Editing a minibinder against 5-carboxymethyl-2-hydroxymuconate isomerase

The target is this isomerase from Roseobacteraceae, possibly just one domain of it: MPHVVIEYAEAHLGEPAITALMQAAYEVCATSGVMQPEDVKVRAIPLRHLLLQGGAESFVHITLSLLAGRTPEQKEGHAIALRTRLTADFPDIDALSIDIRDMDPAAYKNAFGSGERGDRVLV

The starting design is an 84-residue minibinder: MKPFEEMSKEERFELLKRGIKKVAESNGKTPEEVLEYTKNFLKRFKDDPEVRITFLNALALIANKSGDPKITEEELEEIKKLLQ

Predicted complex (target, then binder):
Amino acid sequence: MPHVVIEYAEAHLGEPAITALMQAAYEVCATSGVMQPEDVKVRAIPLRHLLLQGGAESFVHITLSLLAGRTPEQKEGHAIALRTRLTADFPDIDALSIDIRDMDPAAYKNAFGSGERGDRVLV
Amino acid sequence: MKPFEEMSKEERFELLKRGIKKVAESNGKTPEEVLEYTKNFLKRFKDDPEVRITFLNALALIANKSGDPKITEEELEEIKKLLQ
Repeated sequence: MPHVVIEYAEAHLGEPAITALMQAAYEVCATSGVMQPEDVKVRAIPLRHLLLQGGAESFVHITLSLLAGRTPEQKEGHAIALRTRLTADFPDIDALSIDIRDMDPAAYKNAFGSGERGDRVLV
Repeated sequence: MKPFEEMSKEERFELLKRGIKKVAESNGKTPEEVLEYTKNFLKRFKDDPEVRITFLNALALIANKSGDPKITEEELEEIKKLLQ
């Protein structure tokens, strides 16, 4: 189940920009062919305090968490696709970075369980 | 611009060329450099169709922010020819 967490500099990206960024990140994940569009969850966390180098002021860091099972190369490829889209749509972000993390299937559970649509599981 | 699903194959290829040009502008590169990068990316991931499709769809979405771009491996070969 994909989780997209976007940490961003509140002072330098207004509501229209972060809304568009969330939508763009969603679209890359949803068109991958391996993430069900209905399972992709995107959220944004505004950061009031940052210390950046070289005069950078705008900042976006994206963590995409996926169930384990992809090779390092596949994760790199997905990260590059996401970076390609976001740098094209948002060329004025000074610091943009993307990290892909595995979630352990034994440790990650959701309310609907694998293979069951619309049904809650009892755990 | 019309939805991606209504585009001809030729219109889809023009869309990908515009995506490459926009990527070039945003990264301070020439379209030729981005095209070469794209060719090498697709070759590097020749055994990973999910990665290739994700990347090509990202390029299409850069140029057209509506529709659902579904670029096949057959269309990939034609993209290479058109961008030479």

The site is mostly helical. One target helix, running through Glu73 to Asp89, offers small or nonpolar side chains (Gly77, Ile80, Ala81, Thr84, Ala88) with charged residues toward either end. Beside it lie Glu27 and Thr31 on another helix and a loop carrying Ser32 and Val34. The binder covers this surface mainly with its second and third helices. Every structure and binding outcome here comes from computer prediction, and none is measured.

Step 1. R44Y gives a worse binder in the prediction. Binder Arg44, on helix 2, forms a salt bridge with target Glu76, and the tyrosine variant has no reliable docked position. Tyrosine cannot supply the positive charge, so losing that ion pair is the likely cost. The starting design remains the current lead.

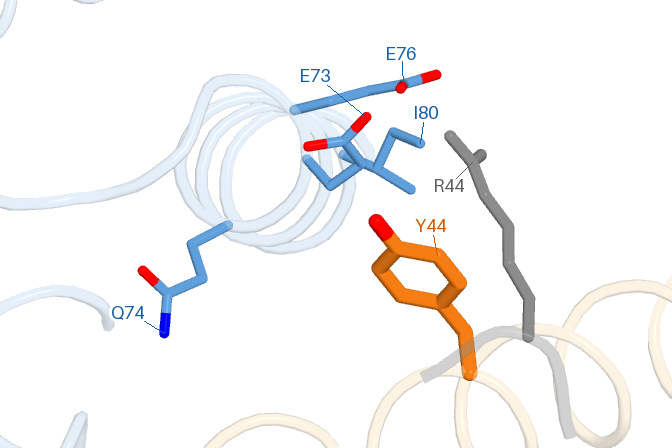
R44Y overlaid on the earlier pose near target Glu73, Gln74, Glu76 and Ile80, with the old side chain gray, the new one orange and target residues blue. Throughout, dashed lines are the polar contacts of just the one model drawn; some don't hold up in repeat predictions, and the text doesn't count them.

Step 2. With N40D, predicted binding moves neither up nor down to speak of. Binder position 40 is also on helix 2, but makes no lasting contact with the target as asparagine or aspartate, so the added charge has no evident partner. The edit is not kept.

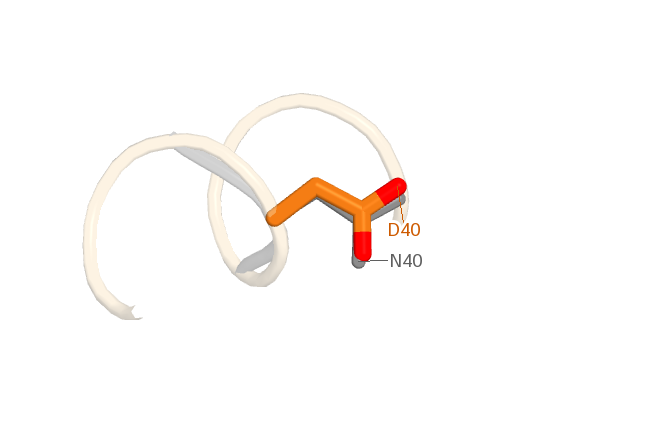
N40D, with no target residue close enough to draw.

Step 3. The modelled interface with F41R, E50G and K65Q is likely worse than that of the current lead. Binder Phe41 rests on target Gly77 and Ile80. Binder Glu50 touches target Val34, pairs with Arg70 and hydrogen-bonds to His78, while binder Lys65 pairs with target Asp89. The variant cannot be placed with confidence and is dropped. It puts a charge on a nonpolar patch, removes two salt bridges and introduces a helix-weakening glycine, any of which could be responsible.

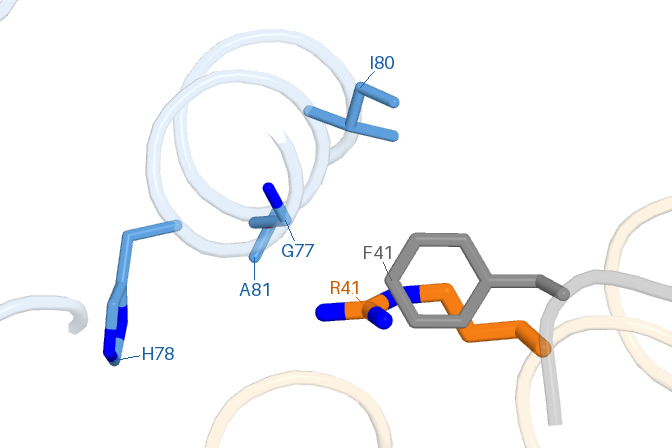
F41R overlaid on the earlier pose, beside target Gly77, His78, Ile80 and Ala81.

Step 4. One would expect the V23I, F41I and L61V variant to bind more weakly than the current lead. Binder Val23, on helix 1, grazes target Thr84 and Ala88, Phe41 covers target Gly77 and Ile80, and Leu61, on helix 3, lies against target Glu27. All three stay hydrophobic, yet no dependable pose emerges. Shape may be the issue, since isoleucine lacks a flat ring and valine has less reach than leucine, but the effects cannot be separated. None is kept.

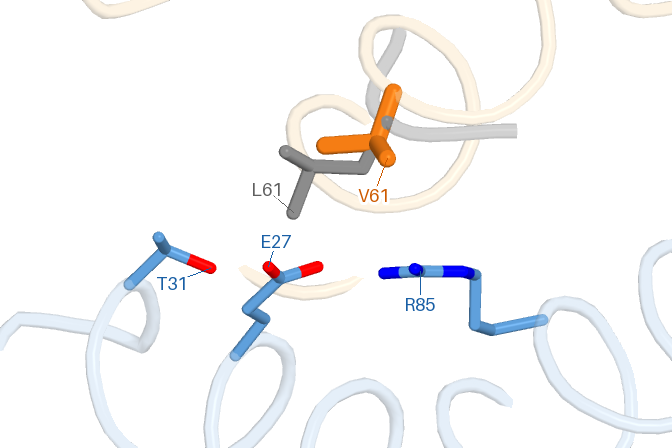
L61V with target Glu27, Thr31 and Arg85.

Step 5. S26Q, L61I and I62A together make a worse predicted binder. Binder Ser26 sits against target Ala88, Leu61 against Glu27, and Ile62 across Thr84, Arg85 and Ala88. The variant's placement is uncertain. Alanine could leave a gap where Ile62 was, and glutamine could crowd the space serine occupies, though neither is tested alone. The current lead stands.

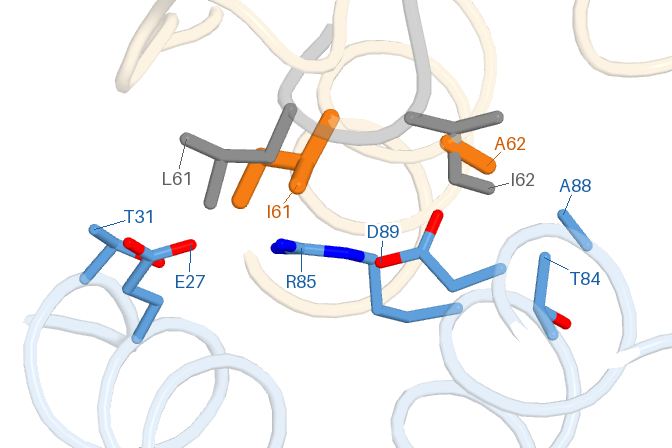
I62A and L61I with target Glu27, Thr31, Thr84, Arg85, Ala88 and Asp89.

Step 6. Y37F sends predicted binding upward. Binder position 37, on helix 2, packs against target Ile80 both before and after, so the ring keeps its job and only the hydroxyl goes. A purely nonpolar ring plausibly suits that neighbor better. Elsewhere, binder Asn27 gains a hydrogen bond to target Thr87, which may reflect a small shift in seating. This variant becomes the current lead.

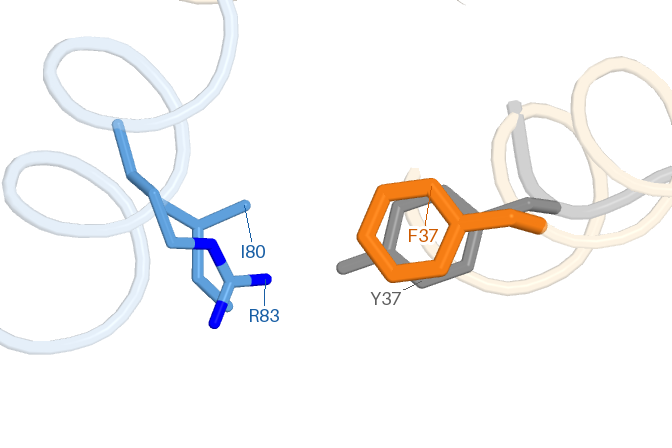
Y37F beside target Ile80 and Arg83.

Step 7. With S26K, V51A and N57S, the predicted interface is likely far worse than that of the current lead. In the lead, binder Ser26 hydrogen-bonds to the backbone of target Ala88, Val51 nestles against target Gln74, Gly77 and His78, and Asn57 hydrogen-bonds to the backbone of target Thr31. The variant has no convincing docked arrangement and is discarded. Backbone hydrogen bonds need the right reach, so both length changes are suspects, as is the packing lost with alanine.

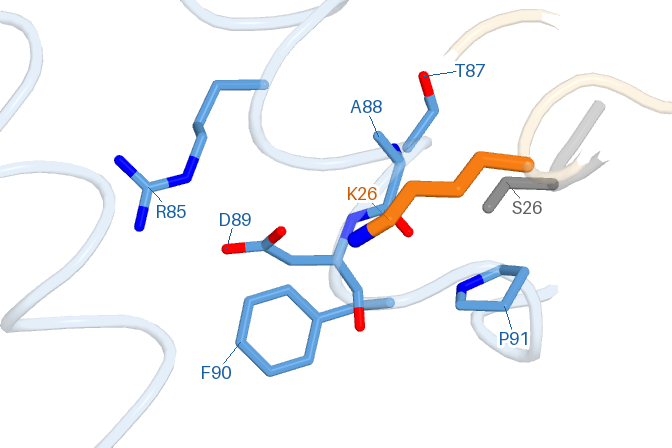
S26K overlaid on the earlier pose, near target Arg85, Thr87, Ala88, Asp89, Phe90 and Pro91.

Step 8. Expect the S26R, E50D and N57F variant to bind much more weakly than the current lead. The same two backbone hydrogen bonds, from binder Ser26 and Asn57, are at stake, along with binder Glu50's contact with target Val34. Again the model cannot settle on a pose. Arginine is far larger than serine, phenylalanine has no side-chain hydrogen-bond donor, and aspartate shortens the reach toward Val34. The blame cannot be divided, and all three are dropped.

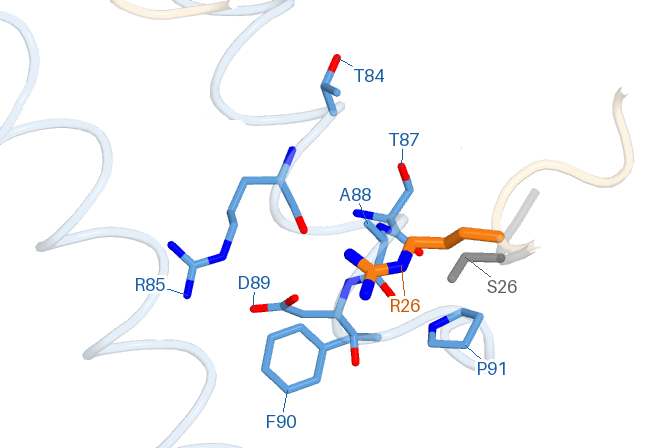
S26R overlaid on the earlier pose, near target Thr84, Arg85, Thr87, Ala88, Asp89 and Pro91.

Step 9. L59Q yields a much worse binder in the model. Binder Leu59, on helix 3, only brushes target Thr84, yet the glutamine variant cannot be docked reliably. So light a contact does not explain so large a loss. Perhaps the leucine supports the binder's own helix packing, which a polar side chain would disturb. Leu59 stays.

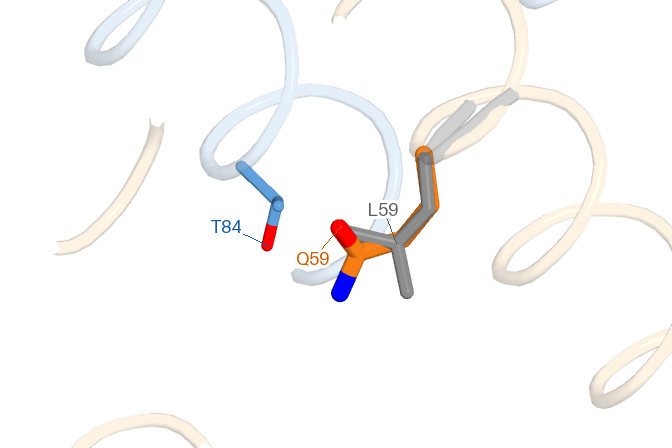
L59Q beside target Thr84.

Step 10. For L61Q, the direction of predicted binding is upward. Binder Leu61 lies against target Glu27 and Arg85. Glutamine keeps both contacts and adds hydrogen bonds to the Glu27 backbone and to target Thr31 and Arg85, while binder Thr54 gains one to target His78. The surroundings are polar, and an amide that both donates and accepts hydrogen bonds probably uses them better than leucine can. The current lead now carries Y37F and L61Q.

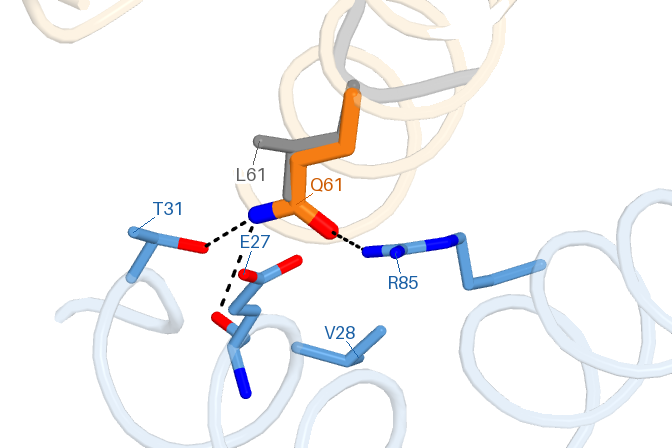
L61Q among target Glu27, Val28, Thr31 and Arg85.

Step 11. I62D likely leaves the modelled interface far worse than that of the current lead. Binder Ile62 packs across target Thr84, Arg85 and Ala88, and with aspartate no trustworthy pose remains. Arg85 might look like a salt-bridge partner, but the result suggests that this spot needs nonpolar bulk and pays heavily for covering a charge. The edit is rejected.

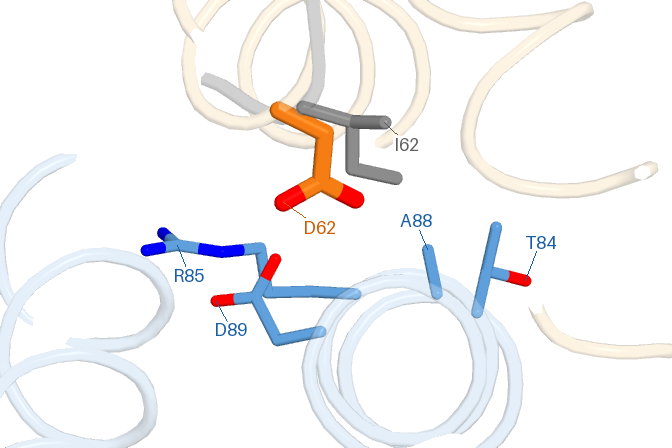
I62D overlaid on the earlier pose, facing target Thr84, Arg85, Ala88 and Asp89.

Step 12. The F55K variant is expected to bind much less tightly than the current lead. Binder Phe55, on helix 3, covers target Ala81 and Thr84 in the middle of the site, and the lysine variant has no well-defined placement. Lysine gives up the broad ring and brings a charge that neither target residue can balance, which probably explains the loss. Phe55 stays.

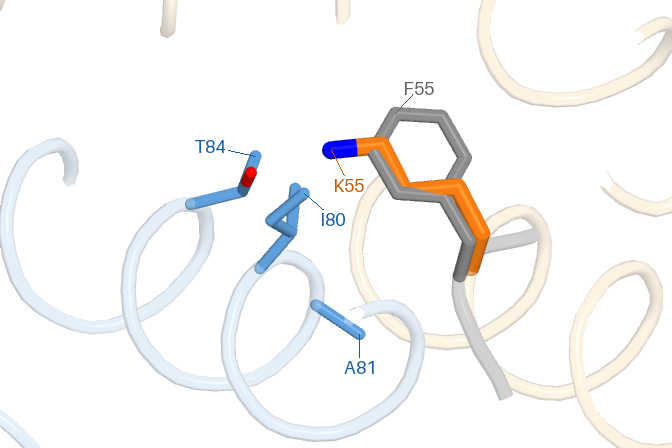
F55K overlaid on the earlier pose, facing target Ile80, Ala81 and Thr84.

Step 13. V51Y, Q61K and I62L produce a far worse predicted binder. Binder Val51 fits against target Gln74, Gly77 and His78, Gln61 bonds with Glu27, Thr31 and Arg85, and Ile62 packs on Thr84, Arg85 and Ala88. The variant's pose is unresolved. Tyrosine may be too large, lysine cannot accept hydrogen bonds and puts a positive charge near Arg85, and leucine branches differently from isoleucine. No one edit can be singled out, and none goes forward.

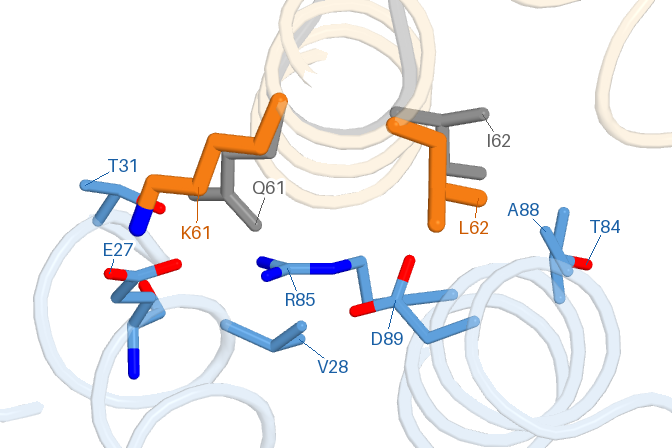
Q61K and I62L overlaid on the earlier pose, with target Glu27, Val28, Thr31, Thr84, Arg85, Ala88 and Asp89.

Step 14. P3L, G19A and V23I move predicted binding upward. Binder Pro3, in the N-terminal loop, has no stable target contact, whereas leucine reaches target Thr31. On helix 1, position 19 stays clear of the target, though alanine generally steadies a helix better than glycine. Position 23 packs on target Thr84 as either valine or isoleucine. Binder Lys65 loses its contact with target Asp89. The gain belongs to the set, and V23I also appeared in the weaker variant of step 4, so its own value is unknown. All three join the current lead.

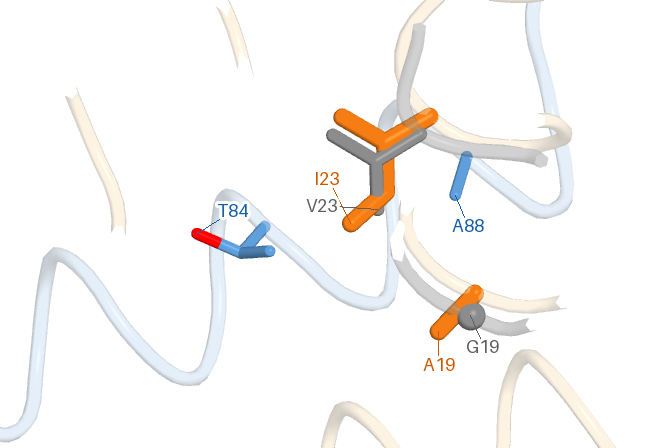
V23I and G19A with target Thr84 and Ala88.

Step 15. The interface predicted for A60N is likely worse than that of the current lead. Binder position 60 makes no persistent target contact in either form, so contacts offer no explanation. Asparagine is a poorer helix former than alanine and may unsettle helix 3, which carries much of the interface. Ala60 is retained.

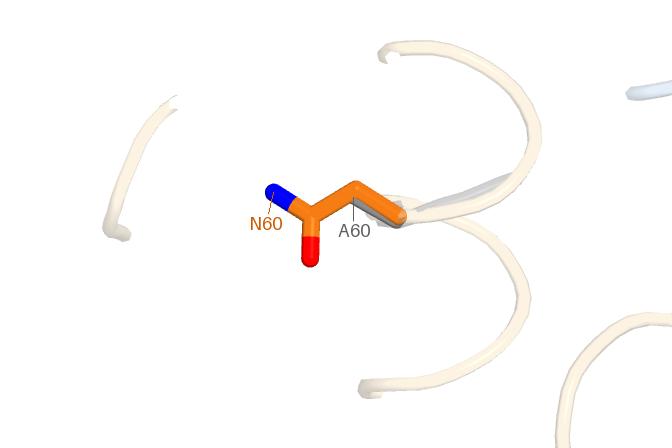
A60N, with no target residue near enough to show.

Step 16. One would expect the F13Y, L16A and I79V variant to bind about as tightly as the current lead. Binder positions 13 and 16 are on helix 1 and position 79 is on helix 4, and none holds a contact with the target before or after. That fits the unchanged outcome, and the edits are left behind.

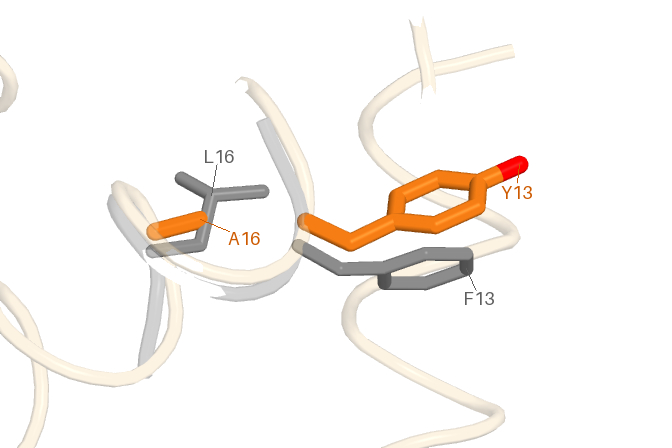
F13Y and L16A, with no target residue within drawing range.

Step 17. M7L brings essentially no change in predicted binding. Binder position 7 lies in the N-terminal loop, and neither of these similar hydrophobic side chains engages the target steadily. The current lead keeps its methionine.

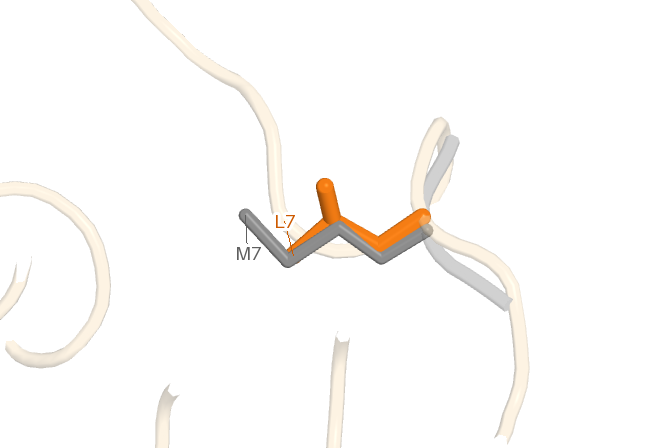
M7L, with no target residue close enough to appear.

The best design overall is the one from step 14, carrying P3L, G19A, V23I, Y37F and L61Q. It is predicted to bind far better than the start, with a confidently modelled interface.

Its sequence: MKLFEEMSKEERFELLKRAIKKIAESNGKTPEEVLEFTKNFLKRFKDDPEVRITFLNALAQIANKSGDPKITEEELEEIKKLLQ

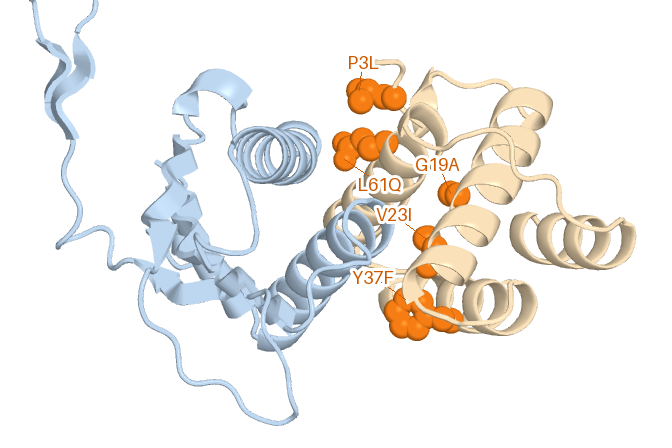
The whole final complex, with the target pale blue, the binder pale orange and side chains that differ from the start as orange spheres.

So what does this target want? The predictions favor nonpolar cover along the target helix from Gly77 to Ala88. In the binder, that means phenylalanines at 37 and 41 over target Ile80, Phe45 and Val51 around Gly77, Phe55 over Ala81 and Thr84, and Ile62 against Thr84, Arg85 and Ala88. Single edits support the choices at 37, 55 and 62, while the rest lean on modelled contacts or combined edits. Binder Leu3, Ala19 and Ile23 are favored as a group.

Around that center, the predictions favor well-matched polar groups: binder Arg44 opposite target Glu73 and Glu76, and Gln61 among target Glu27, Thr31 and Arg85. Binder Ser26, Thr54 and Asn57 hydrogen-bond to the target backbone at Ala88, Ser32 and Thr31, respectively, and Asp48 bonds to target Gln74, although none of these four is tested alone.

The predictions argue against charges at binder positions 55 and 62, against giving up the positive charge at 44, and, more tentatively, against long side chains at 26. They also favor keeping Leu59 and Ala60, which make little or no contact with the target but may hold the binding helix in shape.